# Designing a nanobody against an archaeal YbjN domain-containing protein

Target, a YbjN domain-containing protein from Archaea: MIEMFGRKKTVGRSSESVYSDVTKALTSKGIKFNESDAEKNTVYTTFEGDDFPVKLAITVDDELPVLCFNSLLDFQAPPNSYKEILDGLNLINSNLHFGAFILDPENGRVVFRYHFLFAEYVPSKDMILALTKMVVDIVGENDGDIKKLIPEHRFNDPMFG

Starting nanobody (residues numbered sequentially along the chain): QVQLVESGGALVQPGGSLRLSCAASGFTGNPLYSRWYRQAPGKEREWVAGMDGFGLYKSYEDSVKGRFTISRDDARNTVYLQMNSLKPEDTAVYYCNVKARRDYWGQGTQVTVSS

Backbone model:
């Protein structure tokens, strides 16, 4: 990547370069994380939440200029509660500025998903930290309320799912 | 097991400086917030300063703004309170707090500001 001889520097916009910035941003703040062996350009990190641990995967997409945030909520809904969860998620999501909580009907897991398109404007390390905090805050503020959409007795009765 | 250990409390003259430390251990996840509180004799424990686990936002009680600075040594998992221009009114036991599913507290460290 050379600016010599009048050639414009292609901004180091490879997914690997942005991924390196993700790991450096987290390291600079003493945030513990694990790099994925199975998923390219992916880190896993866990934060102490008020109701549940906030488990977060941060991925830099391999082809698109997208920084992907996925947080799997730390509970599993019984199938007989899916209508209540879907109705409640629609209401919660309608009030979010960013991202969405999505129920996977095959396994009863709820994932918060937010994808940040950065195109030619690669996010700074401070921006990466701010986005990460935003995601962690949204998940931590809502995961308890999402679980409360399920009456406690339904966790013990899979027959009605 | 989660532990918070404060240190650095001392007797100091008015106008002096101290730096308090809070070493954290035993957390399985990353902390979201770290705070300092203080309790003067015969008074309720009061919030002094706080910062988030990302180091993006810091906040201070009005009477300490401009004199106290909260910070973190990210490599050592240690939170600091730098206290400058100390006044007799700052005399108190200072406590470190981390909020997670529970509030975790240290044992406290005594700061005495006296002639």
């Amino acid at each position: 990547m050379i600016e010599m001889f009048g050639r414009k520097k292609t901004v180091g916009r490879s997914s690997e370069s942005v991924y390196s910035d993700v790991t450096k941003a987290l390291t600079s703040k003493g945030i513990k994380f694990n790099e994925s062996d199975a998923e390219k350009n992916t880190v896993y990190t866990t934060f102490e939440g008020d109701d549940f641990p906030v488990k977060l995967a941060i991925t830099v997409d391999d082809e698109l200029p997208v920084l992907c945030f996925n947080s799997l909520l730390d509970f599993q809904a019984p199938p007989n509660s899916y209508k209540e969860i879907l109705d409640g998620l629609n209401l919660i999501n309608s009030n979010l500025h960013f991202g969405a909580f999505i129920l996977d009907p095959e396994n009863g897991r709820v994932v918060f998903r937010y994808h940040f398109l950065f195109a030619e404007y690669v996010p700074s390390k401070d921006m990466i930290l701010a986005l990460t905090k935003m995601v962690v805050d949204i998940v931590g503020e809502n995961d308890g309320d999402i679980k409360k959409l399920i009456p406690e007795h339904r966790f013990n009765d899979p027959m009605f799912g | 097991q989660v532990q918070l250990v404060e240190s650095g409390g001392a007797l100091v003259q008015p106008g002096g400086s101290l730096r308090l430390s809070c070493a954290a251990s035993g957390f399985t996840g990353n902390p979201l917030y770290s705070r300092w509180y203080r309790q003067a004799p015969g008074k309720e424990r009061e919030w002094v300063a706080g910062m988030d686990g990302f180091g993006l936002y810091k906040s201070y009680e009005d009477s300490v703004k401009g004199r106290f600075t909260i910070s973190r040594d990210d490599a050592r998992n240690t939170v600091y309170l730098q206290m400058n221009s100390l006044k007799p009114e700052d005399t108190a036991v200072y406590y470190c707090n981390v909020k997670a599913r529970r509030d975790y507290w240290g044992q406290g460290t005594q700061v005495t500001v006296s002639s």

Every structure and binding outcome here is a computer prediction, not a measurement.

## The nanobody's loops

Problem: In the binder, Gly29 (CDR1) hydrogen-bonds through its backbone to target Glu48, Gly53 (CDR2) grazes target Lys29 and Ile31, and Arg101 (CDR3) skims the target's loop around Gly49. What do G29R, G53V and R101V do together?

Solution: Predicted affinity rises, and this variant becomes the incumbent, the design to beat. Arg29 forms a salt bridge with target Glu48 and reaches Thr46 and Pro53. Val53 rests on target Ile31, while Val101 meets target Asp51 and makes a backbone hydrogen bond with Gly49. No substitution can be credited alone.

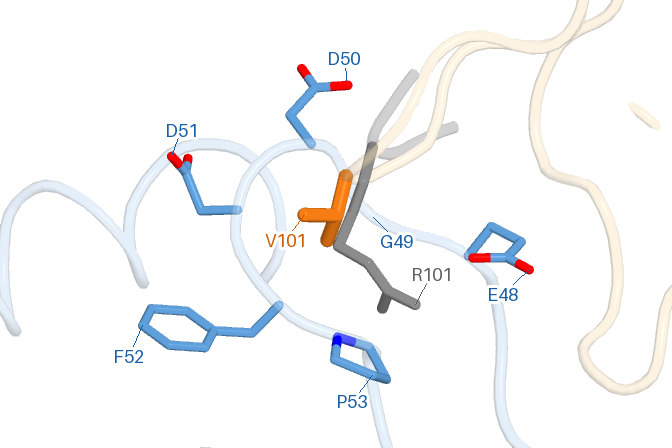
R101V beside target Glu48 to Pro53, with the old side chain gray, the new one orange and target residues blue. In every panel, a dashed line is a polar contact in that particular model; the description keeps to bonds found in a majority of the models.

Problem: Binder Phe54 sits among target Ile31, Phe47, Leu129, Thr132 and Lys133. How does F54G fare?

Solution: It scores far below the incumbent, with no reliable binding position. Glycine presumably leaves a largely hydrophobic pocket empty.

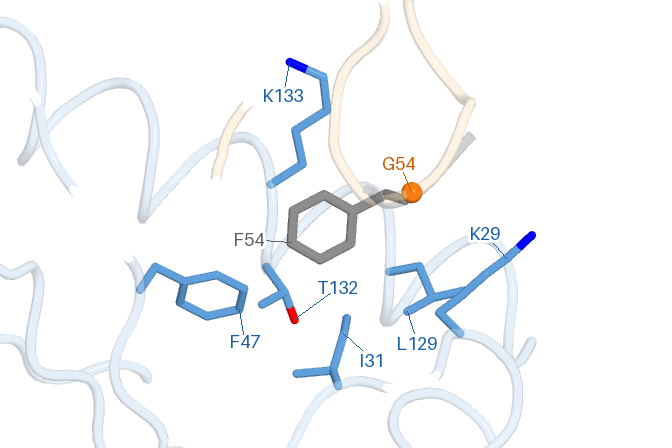
F54G, overlaid on the incumbent's pose, with target Ile31, Phe47 and Leu129.

Problem: Binder Arg29 pairs with target Glu48 and lies against Thr46 and Pro53. What follows from R29Y?

Solution: Computed binding holds about level, so arginine stays. Tyrosine touches the same target residues, adds Phe47 and hydrogen-bonds to Glu48 through backbone. Packing apparently can stand in for the salt bridge.

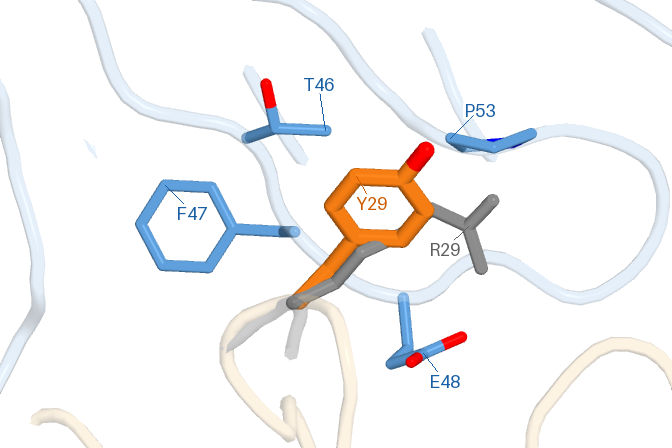
R29Y with target Thr46, Phe47, Glu48 and Pro53.

Problem: Binder Val53 leans on target Ile31. What happens with V53T?

Solution: Predicted affinity hardly moves, and valine stays. Threonine only brushes target Lys29 and Ile31, and binder Asp52 loses its salt bridge to target Lys133. Threonine's valine-like shape may be enough.

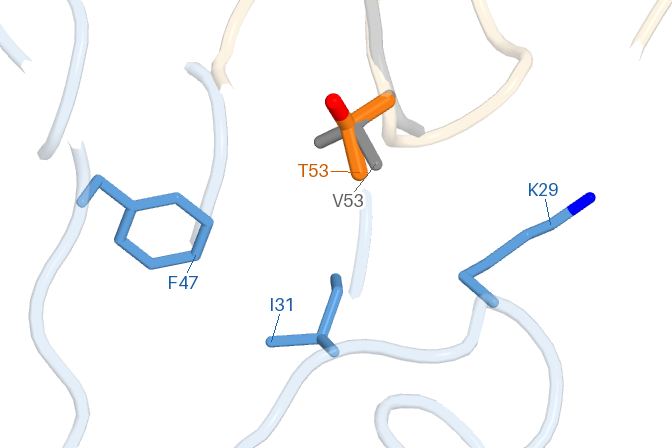
V53T with target Lys29, Ile31 and Phe47.

## Around the target's helices and Phe47

Problem: Binder Asp52 lies against target Lys133 and forms a salt bridge with it. What does D52N do?

Solution: Computed binding goes down sharply, and the variant cannot be placed with confidence. Negative charge near the lysine may matter, but V53T lost the bridge harmlessly, so that contact is an incomplete explanation.

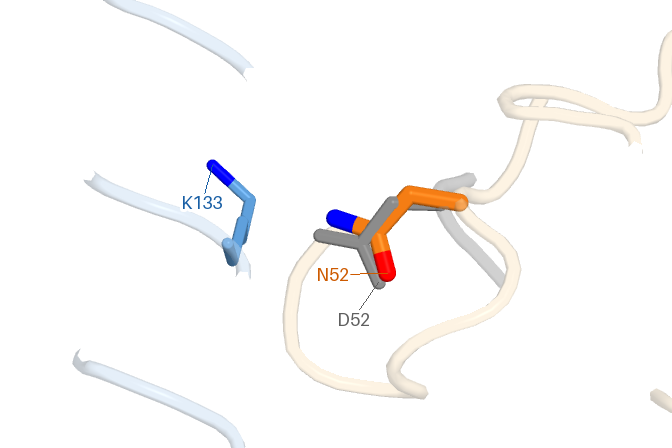
D52N with target Lys133.

Problem: Binder Arg29 spans target Thr46, Glu48 and Pro53. How does R29S compare?

Solution: It scores below the incumbent. Serine touches target Thr46, Phe47 and Glu48 but has neither the salt bridge nor the Pro53 contact. Since uncharged tyrosine held level, reach probably matters more than charge.

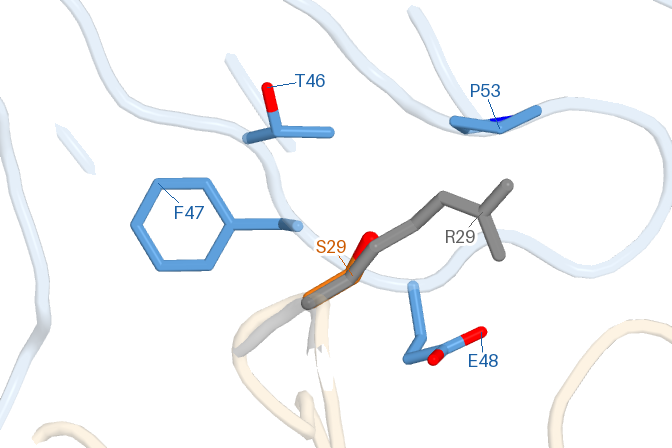
R29S with target Thr46, Glu48 and Pro53.

Problem: Binder Leu56 rests on target Ala130 and Lys133, in a helix. What comes of L56M?

Solution: Computed binding goes up, and Met56 is carried forward. It keeps those contacts and adds target Leu129, perhaps because an unbranched, flexible chain follows the helix better. Binder Phe54 gains a backbone hydrogen bond to target Lys29, while binder Tyr33 loses a hydrogen bond to target Lys133.

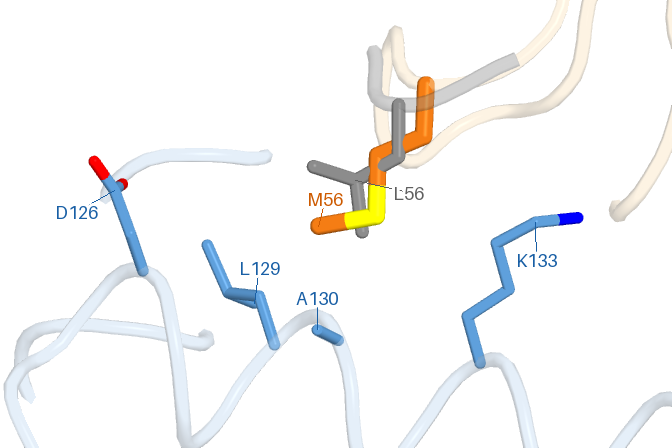
L56M with target Leu129, Ala130 and Lys133.

Problem: Binder Phe54 fills its pocket, Met56 covers target Leu129, Ala130 and Lys133, and Val101 holds target Gly49, Asp51 and Phe52. What do F54W, M56V and V101P do together?

Solution: Predicted affinity falls steeply. Trp54 trades target Leu129 for Val136, and Val56 keeps only Lys133. Pro101, which has no backbone NH, loses the Gly49 hydrogen bond and merely grazes target Glu48. Any of these could contribute.

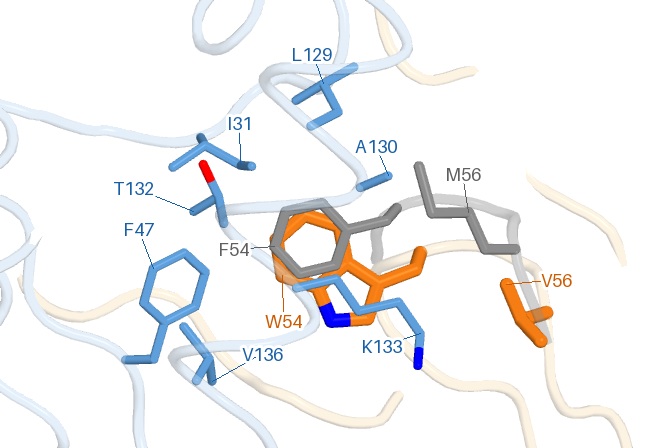
F54W and M56V with target Phe47, Leu129, Lys133 and Val136.

Problem: Binder Asn30 nestles against target Ile31, Lys32 and Phe47, hydrogen-bonding to Thr45 and the backbones of Lys32, Thr46 and Glu48. What about N30L?

Solution: The variant scores far below the incumbent, and its placement is uncertain. Leucine is similar in size but lacks the amide, so it probably strands the target's polar groups without partners.

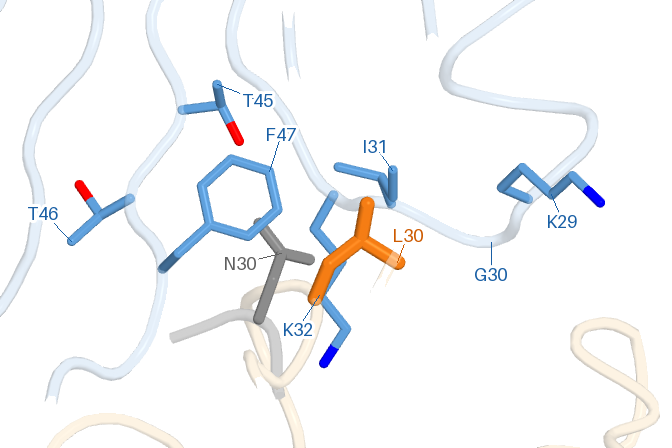
N30L, overlaid on the incumbent's pose, with target Lys32, Thr45 and Thr46.

Problem: Binder Leu32 touches target Val136. What does L32F bring?

Solution: Predicted affinity rises, and Phe32 joins the incumbent. The ring keeps target Val136 and adds Phe47, Lys133 and Asp137, likely filling the space between strand and helix. Binder Phe54 also settles against target Lys29.

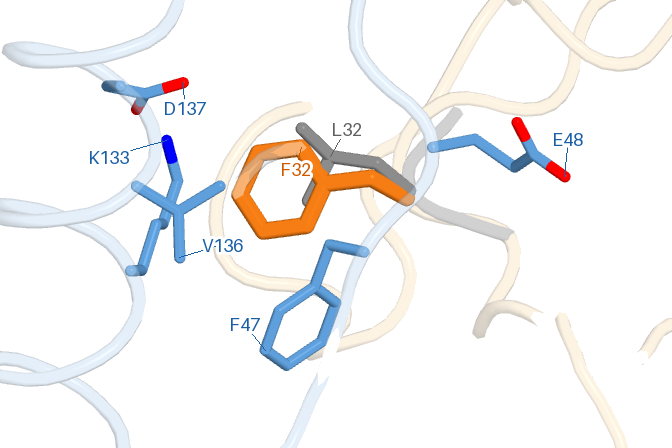
L32F with target Phe47, Lys133, Val136 and Asp137.

## CDR2 and its neighbours

Problem: Binder Val53 still rests on target Ile31. How does V53N fare?

Solution: Computed binding goes far down, with no dependable pose. Threonine was tolerated, so polarity alone is an unlikely cause. Asparagine's longer, more polar side chain may suit the loop or Ile31 poorly.

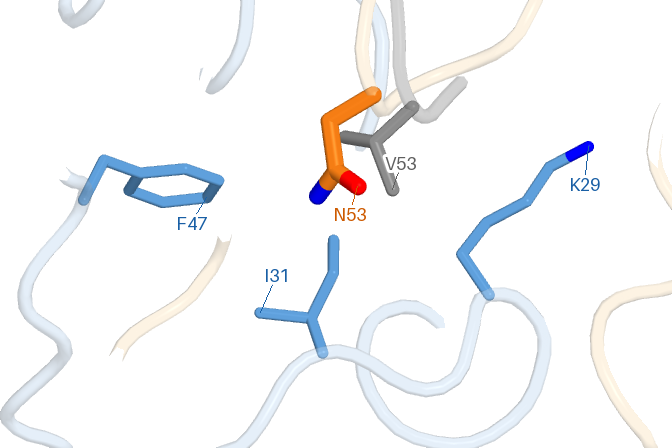
V53N with target Lys29, Ile31 and Phe47.

Problem: Binder Phe54 contacts target Lys29, Ile31, Phe47, Leu129, Thr132 and Lys133. What happens with F54Y?

Solution: It scores far below the incumbent and finds no convincing position on the target. The added hydroxyl probably crowds the pocket or is buried without a partner. Together with glycine's result, this suggests a close, nonpolar fit.

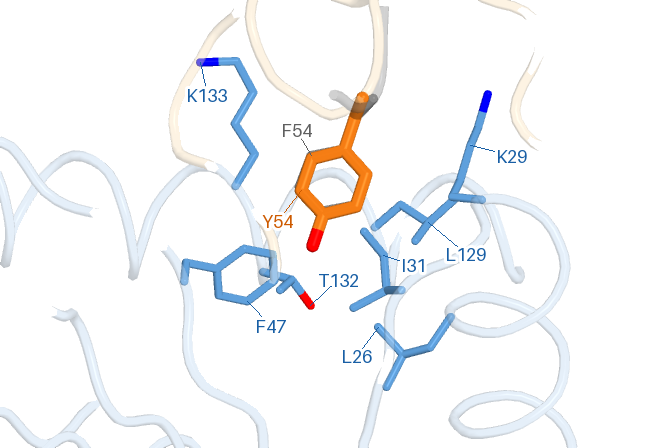
F54Y, overlaid on the incumbent's pose, with target Leu26, Ile31, Phe47 and Leu129.

Problem: Binder Phe32 bridges target Phe47 and the helix bearing Val136, Phe54 occupies its pocket, and Tyr104 just brushes target Glu48. What do F32V, F54I and Y104H do together?

Solution: Predicted affinity falls a long way. Val32 keeps only target Phe47, Ile54 keeps only Leu129 and Lys133, and His104 makes no lasting contact. Binder Val53 and Met56 lose packing too. Shrinking both rings plausibly loosens the core, though no substitution is isolated.

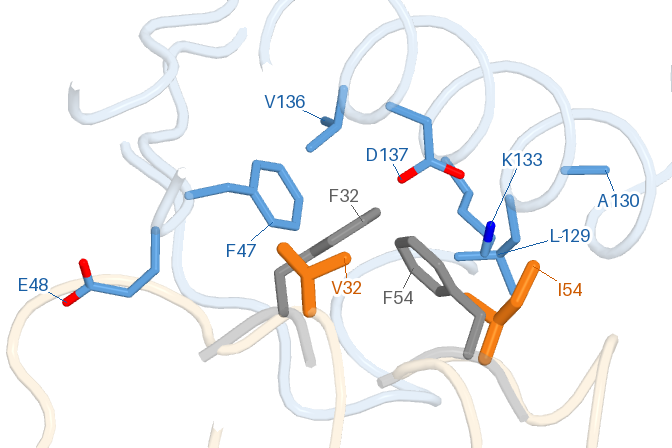
F54I and F32V with target Phe47, Leu129, Lys133 and Val136.

Problem: Binder Tyr57 lightly touches target Lys133. What does Y57S do?

Solution: The variant scores above the incumbent and replaces it. Serine hydrogen-bonds to target Lys133, perhaps because its hydroxyl sits better on a short side chain. The gain comes although binder Asp52 loses its salt bridge to that lysine and binder Phe32 leaves target Asp137.

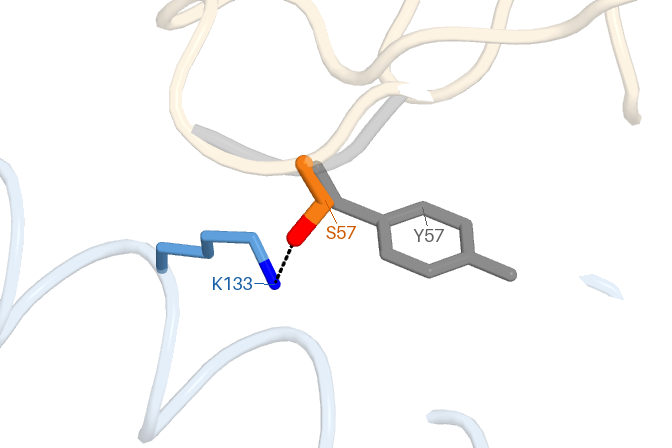
Y57S with target Lys133.

Problem: Binder Phe32 contacts target Phe47, Lys133 and Val136, Tyr33 hydrogen-bonds to target Asp137, and Met56 covers target Leu129, Ala130 and Lys133. What follows from F32L, Y33E and M56L?

Solution: Computed binding goes down heavily. Leu32 trades target Lys133 for Glu48, Leu56 loses target Leu129, and Glu33 holds no stable contact, possibly repelled by target Asp137. Both leucines reverse earlier gains, so glutamate cannot be blamed alone.

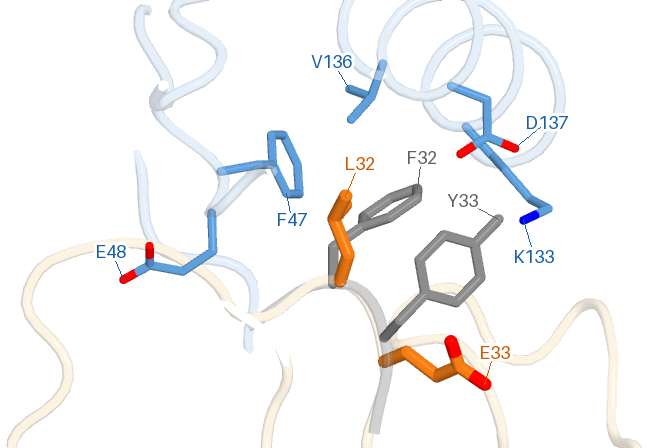
F32L and Y33E with target Phe47, Lys133, Val136 and Asp137.

## The whole interface

The best design carries G29R, L32F, G53V, L56M, Y57S and R101V, and its predicted binding is far above the starting design's.

Its sequence: QVQLVESGGALVQPGGSLRLSCAASGFTRNPFYSRWYRQAPGKEREWVAGMDVFGMSKSYEDSVKGRFTISRDDARNTVYLQMNSLKPEDTAVYYCNVKAVRDYWGQGTQVTVSS

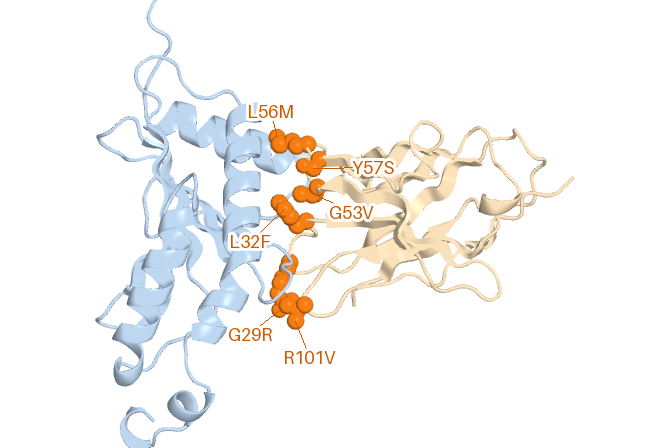
The final complex, with the target pale blue, the binder pale orange and side chains that differ from the start as orange spheres.

The predictions favor a hydrophobic core on the binder: Phe54 in the pocket lined by target Ile31, Phe47 and Leu129, Phe32 between target Phe47 and Val136, and flexible Met56 along the helix. Around it, they favor binder Asn30 for hydrogen bonds near target Thr45 and Thr46, and binder Asp52 and Ser57 beside target Lys133.

Binder position 29 does best with a large side chain, arginine or tyrosine, that reaches target Pro53. Position 53 suits compact, branched valine or threonine. Binder Tyr33 and Val101 supply hydrogen bonds to target Asp137 and Gly49, though neither is tested alone.

The predictions argue most strongly against glycine or tyrosine at binder position 54, leucine at 30 and asparagine at 52 or 53, and more mildly against serine at 29.